# A minibinder against an Actinomycetes transposase

A tryptophan on a strand was the landmark of this site, with helices and loops of the target around it. The target was a transposase from Actinomycetes, possibly just one domain of it, and the binder was a three-helix miniprotein of 67 residues. Every structure and binding effect here came from computation, not measurement.

The target sequence: MLAGVDDYDGVAYANMVFGEIDWGEVGEHNPATRAARKGTTEQNVHTEWATEACQDPRRWVRSAESRSGMTVKVTGWSASAGFLVTVVLAPKARPPGERWWGATAWKAKAAENKRYREG

The starting binder: SEEEEELEETILNLLTIAYQMAKEAGLGKKGAYKIFMQLVKEIKIPVSDKRAKKYFEKFWAEFGANQ

Computed backbone of the complex, before any changes:
Amino acid sequence: MLAGVDDYDGVAYANMVFGEIDWGEVGEHNPATRAARKGTTEQNVHTEWATEACQDPRRWVRSAESRSGMTVKVTGWSASAGFLVTVVLAPKARPPGERWWGATAWKAKAAENKRYREG
Amino acid sequence: SEEEEELEETILNLLTIAYQMAKEAGLGKKGAYKIFMQLVKEIKIPVSDKRAKKYFEKFWAEFGANQ
Repeated sequence: MLAGVDDYDGVAYANMVFGEIDWGEVGEHNPATRAARKGTTEQNVHTEWATEACQDPRRWVRSAESRSGMTVKVTGWSASAGFLVTVVLAPKARPPGERWWGATAWKAKAAENKRYREG
Repeated sequence: SEEEEELEETILNLLTIAYQMAKEAGLGKKGAYKIFMQLVKEIKIPVSDKRAKKYFEKFWAEFGANQ
């Protein structure tokens, strides 16, 4: 529950380790059906691509919500996708360890692309 | 609106997480609902209990029957 600008429960976002992401059937379904759910111009994303993005050494990790920090966003490169992917995760432990729940993912938006390139 | 879409996306993410947590813990619908409502409370999402329950029931109708 303790999320700051640069950390979550005393773990700096930049130092987070995404050793295991547990997607489950719904976590796999949501990113794969984004076009049907949000509009045909949206890019569907496989969880394999999202997992790759989380391993990008240049990934950008930050709080997904301004109020709580319970979930984090990761924007990173997926070689399999050929584009940047943004991923929403929640830690399985507090403070965060290496194991995470996967909630969803999408092709990085323009602002996320810009921030990634500038970082 | 953009704010409403962002809220709905956040709610779907919490539902997805609650579902996975409940499944790992061996809990059914009632357990998943309790986890979801606790997540909503912790994040302080601006949604009434009645509306949150409506989102949960819609989610469960789509995904919960496959358990």

That tryptophan was W101, and the binder's first helix ran past it. Each trial made replacements in the best binder so far, which we will call the reference.

## Along the first helix

Trial 1 made L7->E and T10->Q, both in the first helix. L7 had no steady contact, while T10 rested against target E65. Predicted binding moved upward, and both replacements entered the reference. E7 found no lasting partner and Q10 only brushed target A64 and E65, which hardly explained the gain. Elsewhere, binder N13 came to rest on target V88.

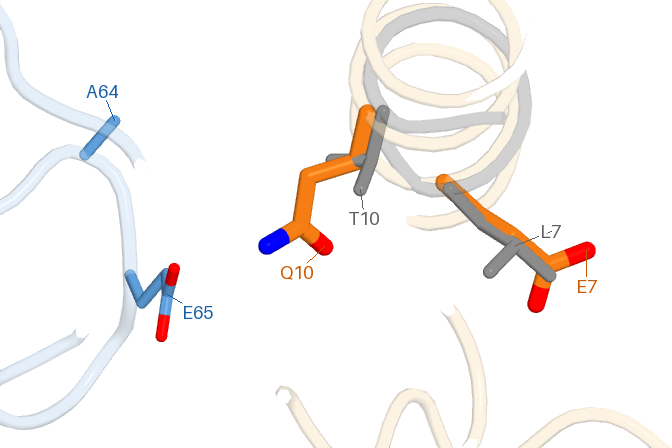
T10->Q and L7->E with target A64 and E65, showing old side chains in gray, new ones in orange and target residues in blue. These views use one predicted model apiece and draw its polar contacts as dashes; the discussion ignores those that don't recur across predictions.

Trial 2 paired Y19->I with E24->G. Y19 lay against target V26, while E24 lay on W101 and formed a salt bridge with target K92, close to the like-charged D22. This variant was predicted to be far less able to bind. I19 only grazed V26, G24 held nothing, and binder K23 lost its bridge to target E25. Shrinking both side chains probably uncovered nonpolar surface, and glycine may also have loosened the helix.

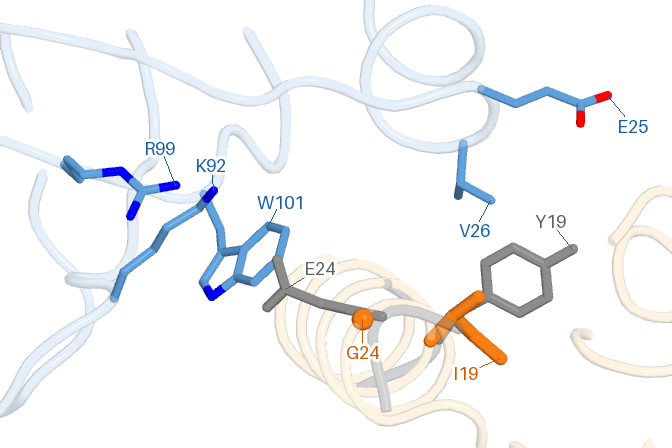
Y19->I and E24->G with target E25, V26, K92, R99 and W101.

Trial 3 tried E24->Q with E42->A, in the second helix. These glutamates bridged to target K92 and R94, respectively. Against the reference, computed binding was inferior. Q24 stayed on W101, but both bridges were gone. Losing charge beside this basic loop was a plausible cause, though we could not say which loss mattered.

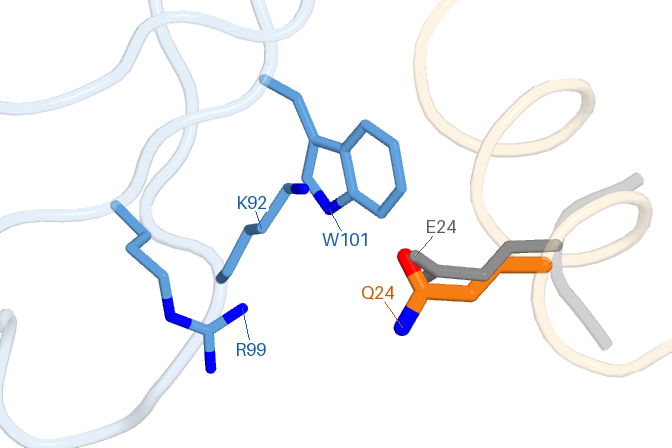
E24->Q with target K92, R99 and W101.

## The serine loop and the basic helix

Trial 4 made L14->E and, in the third helix, E62->Q. The old residues only skimmed target T71 and H29, respectively. The variant was modelled as a stronger binder and became the reference. E14 hydrogen-bonded to target S66 and S68 and lay against M70, while Q62 bonded to H29. Binder E6 and E7 now bridged to target K73 and R67, and Q10 bonded to the backbone of A64. A carboxylate likely suited the serine hydroxyls better than leucine had, although Q62 may have shared the credit.

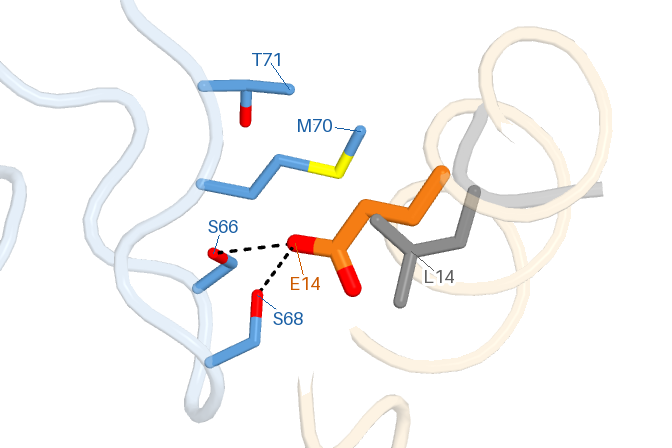
L14->E with target S66, S68, M70 and T71.

Trial 5 combined S1->Q with L12->K. S1, at the binder's tip, had no stable partner, and L12 lightly touched target N30 and R37. With these replacements, the interaction was expected to weaken. Neither new residue engaged the target, and the E14 contact with M70 and the Q62 bond to H29 disappeared. Lysine may have been unwelcome so near R37.

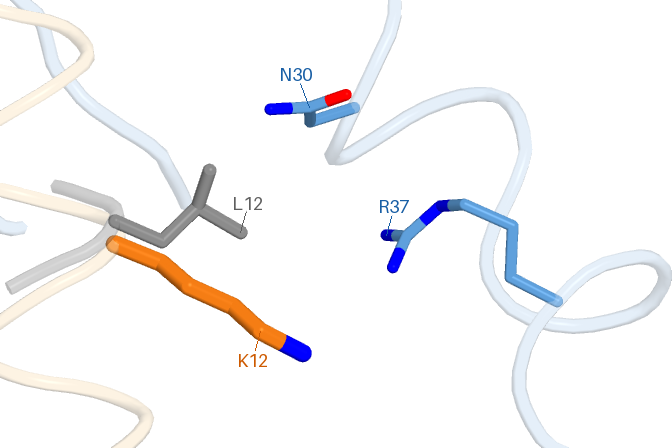
L12->K with target N30 and R37.

Trial 6 made E9->D and Q10->Y. E9 bridged to R34 and K38 on a target helix, while Q10 bonded to the A64 backbone and touched S66. Predicted binding fell steeply. D9 kept only K38, and Y10 lay on S66 and R67 without the backbone bond. The shorter acid apparently lacked reach, and the ring seemed a poor substitute for an amide.

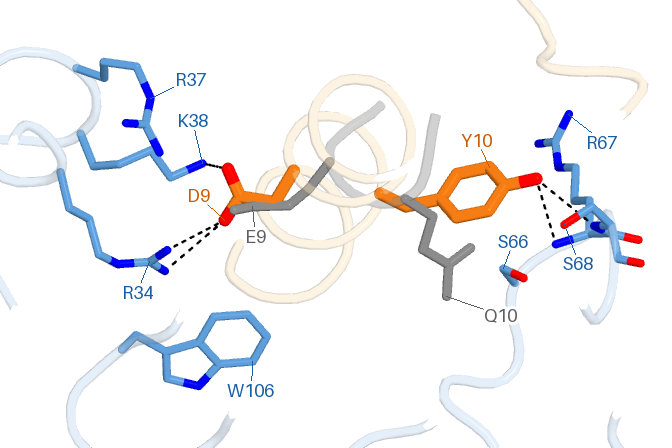
Q10->Y and E9->D with target R34, R37, K38, S66, R67, S68 and W106.

Trial 7 brought N13->L and Y19->W. N13 sat against V88 and A103 on the target's strands, and Y19 against V26. The binder was predicted to be far less able to hold the target. No reliable bound arrangement emerged, so there were no new contacts to interpret. Either side chain might have fitted badly.

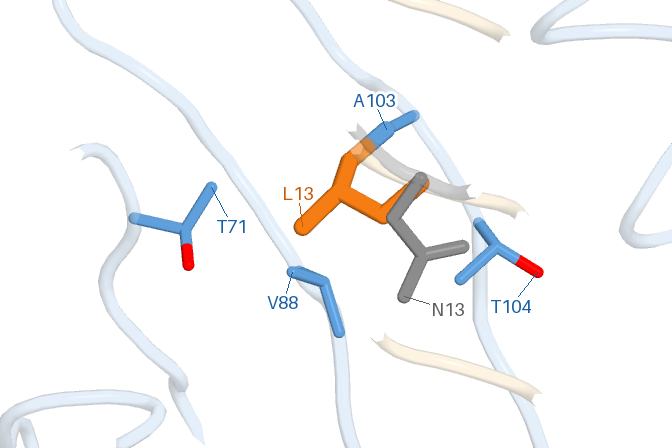
N13->L with target T71, V88, A103 and T104.

Trial 8 tested E9->D again, now with E14->N. E9 reached target R34 and K38, and E14 engaged S66, S68 and M70. Modelled binding came out below the reference. D9 again missed R34, N14 kept only S68, and binder Q62 let go of H29. Both positions seemed to benefit from glutamate's length, though neither was tested alone.

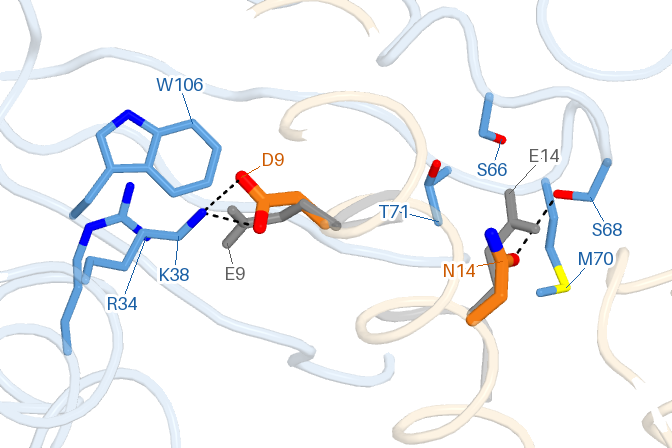
E14->N and E9->D with target R34, K38, S66, S68, M70, T71 and W106.

## The third helix and the binder's loops

Trial 9 made F59->M, in the third helix, and N66->R, in the tail. They touched target V26 and E25, respectively. In predicted binding, the variant was much like the reference, which stayed in place. Both new residues kept the same partners, and R66 formed no salt bridge. Methionine apparently supplied enough nonpolar surface for V26.

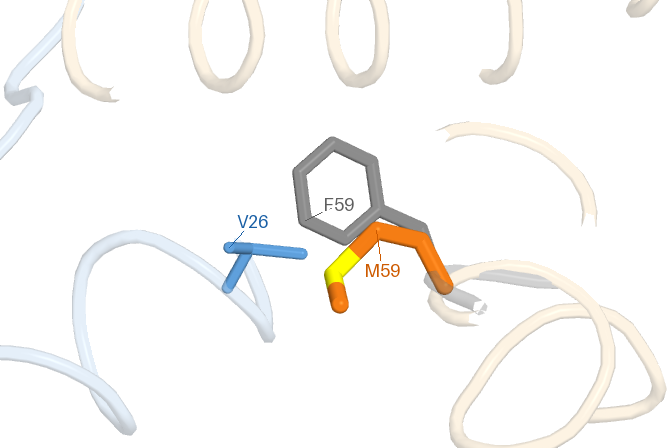
F59->M with target V26.

Trial 10 paired E9->Y with P46->K. E9 bridged to target R34 and K38, while P46, in a binder loop, rested on target R67. The interaction was expected to weaken sharply. Y9 lay on target T104 and W106 instead, and K46 put a positive charge beside R67. Lost attraction and added repulsion could both have contributed.

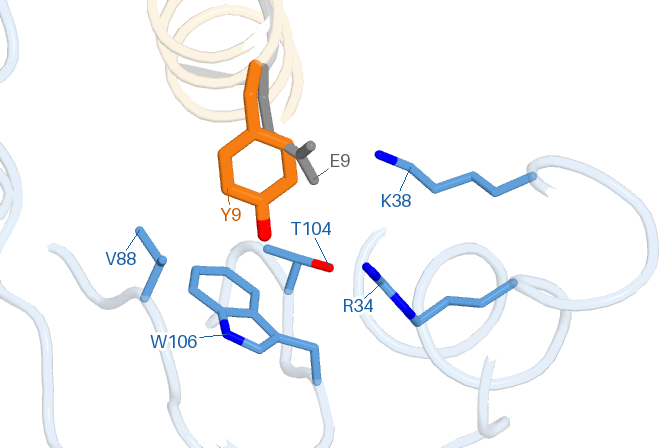
E9->Y with target R34, K38, V88, T104 and W106.

Trial 11 made Q10->T, restoring the starting residue, and N66->S. Q10 held the target's A64 backbone and touched its S66, while N66 touched E25. The predicted direction was downward. The new serine hydrogen-bonded to E25, but T10 lost the backbone bond, and binder E6 lost K73. Threonine was probably too short to stand in for glutamine.

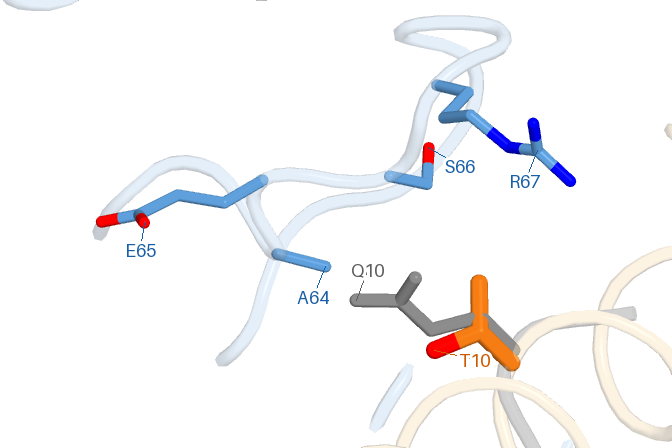
Q10->T with target A64, E65, S66 and R67.

## Around W101 and M70

Trial 12 tried E24->L and F59->I. E24 lay on W101 near the acidic target D22, and F59 lay on V26. The variant was predicted to bind about as well and was not kept. L24 and I59 only grazed W101 and V26. Relief from D22 may have offset the looser fit, and position 24 evidently did not need a charge.

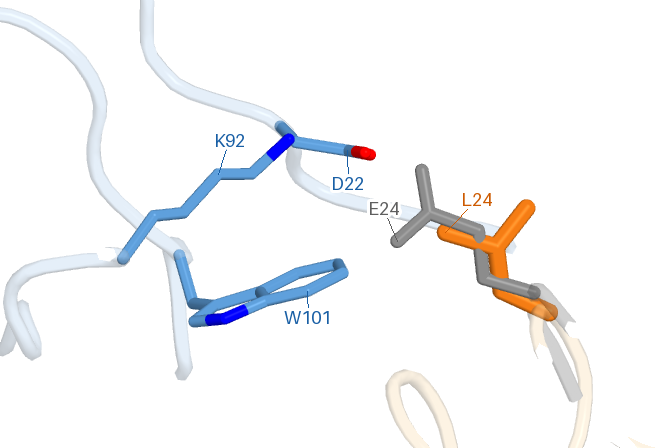
E24->L with target D22, K92 and W101.

Trial 13 made Q20->N and P46->N. Q20 touched target G24 and W101, and P46 touched R67. Computed binding was hard to distinguish from the reference, so nothing was carried forward. N20 stayed on W101 and bonded to the backbone of target W23, while N46 stayed on R67. Keeping those main partners may have explained the tie.

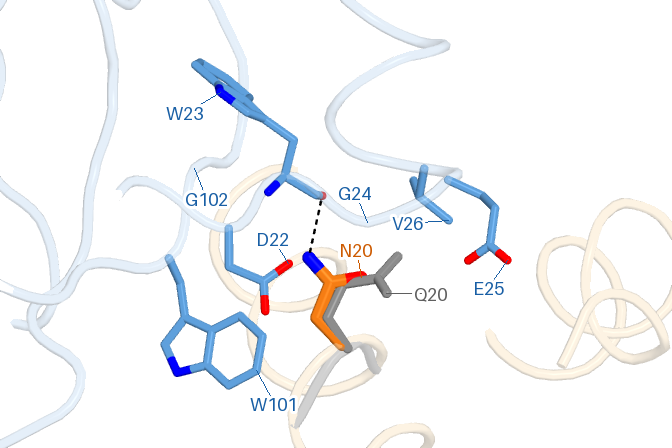
Q20->N with target D22, W23, G24, E25, V26, W101 and G102.

Trial 14 revisited Q10->Y, this time with I45->L in the binder's loop. Q10 bonded to the target's A64 backbone, and I45 brushed S68. This was modelled as a weaker binder. Y10 again traded the bond for packing on S66 and R67, and L45 had no lasting contact. Binder E6, I17 and I43 lost K73, W101 and M70, respectively, suggesting a disturbance across the interface.

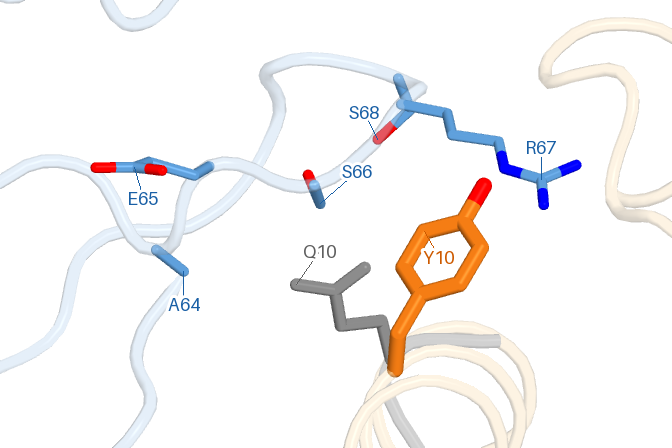
Q10->Y with target A64, E65, S66, R67 and S68.

Trial 15 combined E24->Y with P46->E. E24 sat on W101 near D22, and P46 on R67. Predicted binding persisted about unchanged, and the reference stood. Y24 kept W101 and hydrogen-bonded to D22, while E46 bridged to R67. Those gains may have been cancelled as binder E14 lost M70 and Q62 lost its bond to H29.

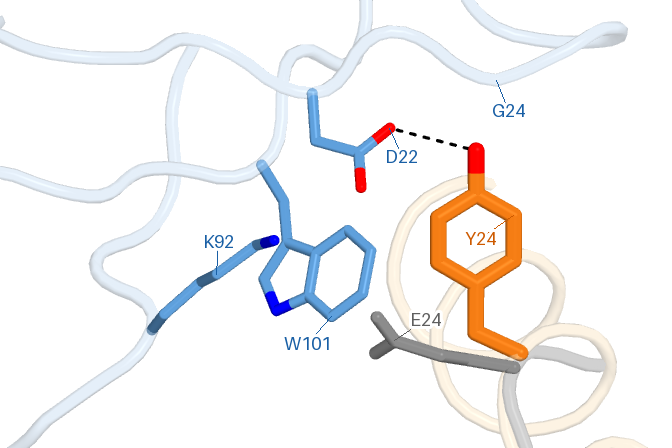
E24->Y with target D22, G24, K92 and W101.

Trial 16 made E14->M and N66->P. E14 engaged target S66, S68 and M70, and N66 touched E25. Computed binding went down. M14 only skimmed T71, and P66 made no steady contact. Binder E6, E7 and Q10 also lost the polar contacts that had appeared in trial 4. That reversal suggested E14 helped seat this end of the helix.

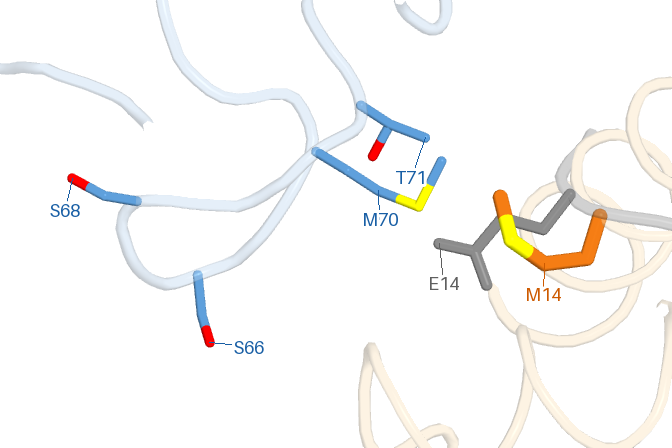
E14->M with target S66, S68, M70 and T71.

Trial 17 paired Q20->S with I43->N, in the second helix. Q20 lay against target G24 and W101, and I43 against M70. The variant was predicted to be better able to bind, and it became the reference. S20 kept W101, while N43 kept M70 and added a hydrogen bond to target R94. Binder T16 and I45 settled onto A103 and M70. The new bond, or a closer fit allowed by serine, could have been responsible.

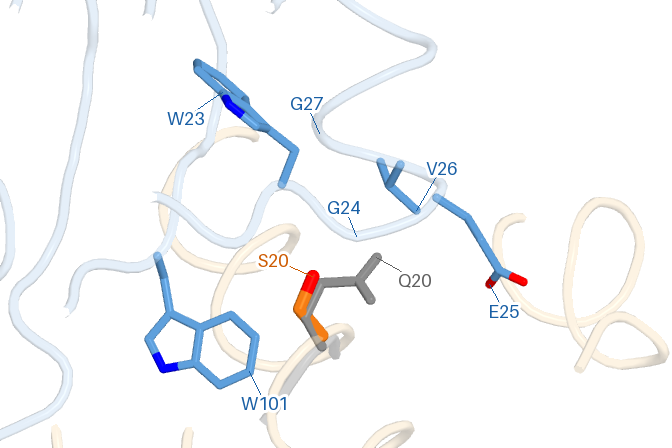
Q20->S with target W23, G24, E25, V26, G27 and W101.

Trial 18 made Q10->E and S20->N. Q10 bonded to the target's A64 backbone and touched S66, and S20 rested on W101. Against the reference, predicted binding was inferior. E10 kept S66 but lost the bond, perhaps because a carboxylate cannot donate hydrogen as an amide can. N20 bonded to the W23 backbone, yet binder T16 lost A103 and E6 lost K73.

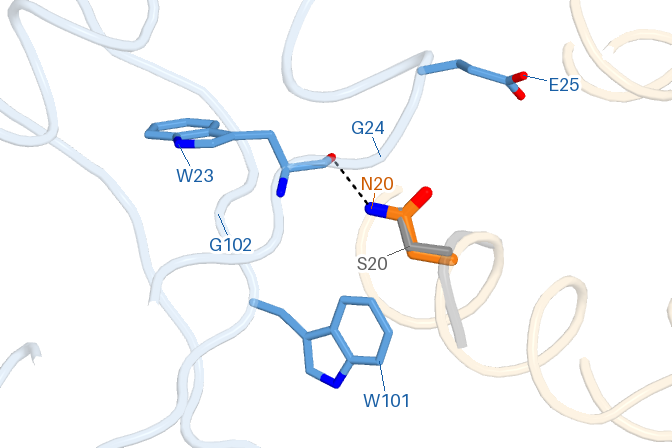
S20->N with target W23, G24, E25, W101 and G102.

## What the target favored

The best design was the trial 17 binder, carrying L7->E, T10->Q, L14->E, Q20->S, I43->N and E62->Q. It was predicted to bind far better than the start, with a confidently modelled interface.

Its sequence: SEEEEEEEEQILNELTIAYSMAKEAGLGKKGAYKIFMQLVKENKIPVSDKRAKKYFEKFWAQFGANQ

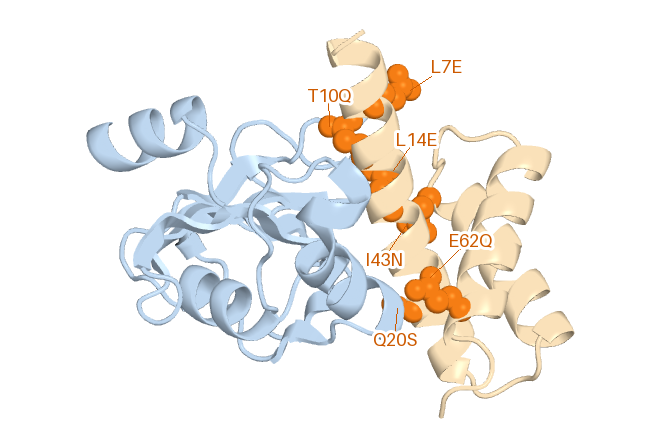
The final complex, with the target pale blue, the binder pale orange and side chains that differ from the start as orange spheres.

Since replacements came in pairs, the lessons for single positions remained inferences. The predictions favored a first helix with an acidic beginning: E6, E7 and E9 facing target K73, R67 and K38. They most consistently favored glutamate at 9, glutamine at 10 for the A64 backbone, and glutamate at 14 for S66 and S68.

Farther along, binder N13, T16, I17 and M21 covered the strand surface that included V88, A90, A103 and W101, while Y19, F59 and F63 covered V26. The predictions also favored small serine at 20 together with asparagine at 43, and an amide at 62 for target H29. Positions 24, 46 and 59 tolerated several side chains.

The predictions argued against shortening the acids at 9 and 14, against aromatics at 9 and 10, and against methionine at 14. They also cautioned against lysine facing the target's arginines, glycine at 24, and replacing N13, Y19 or E42.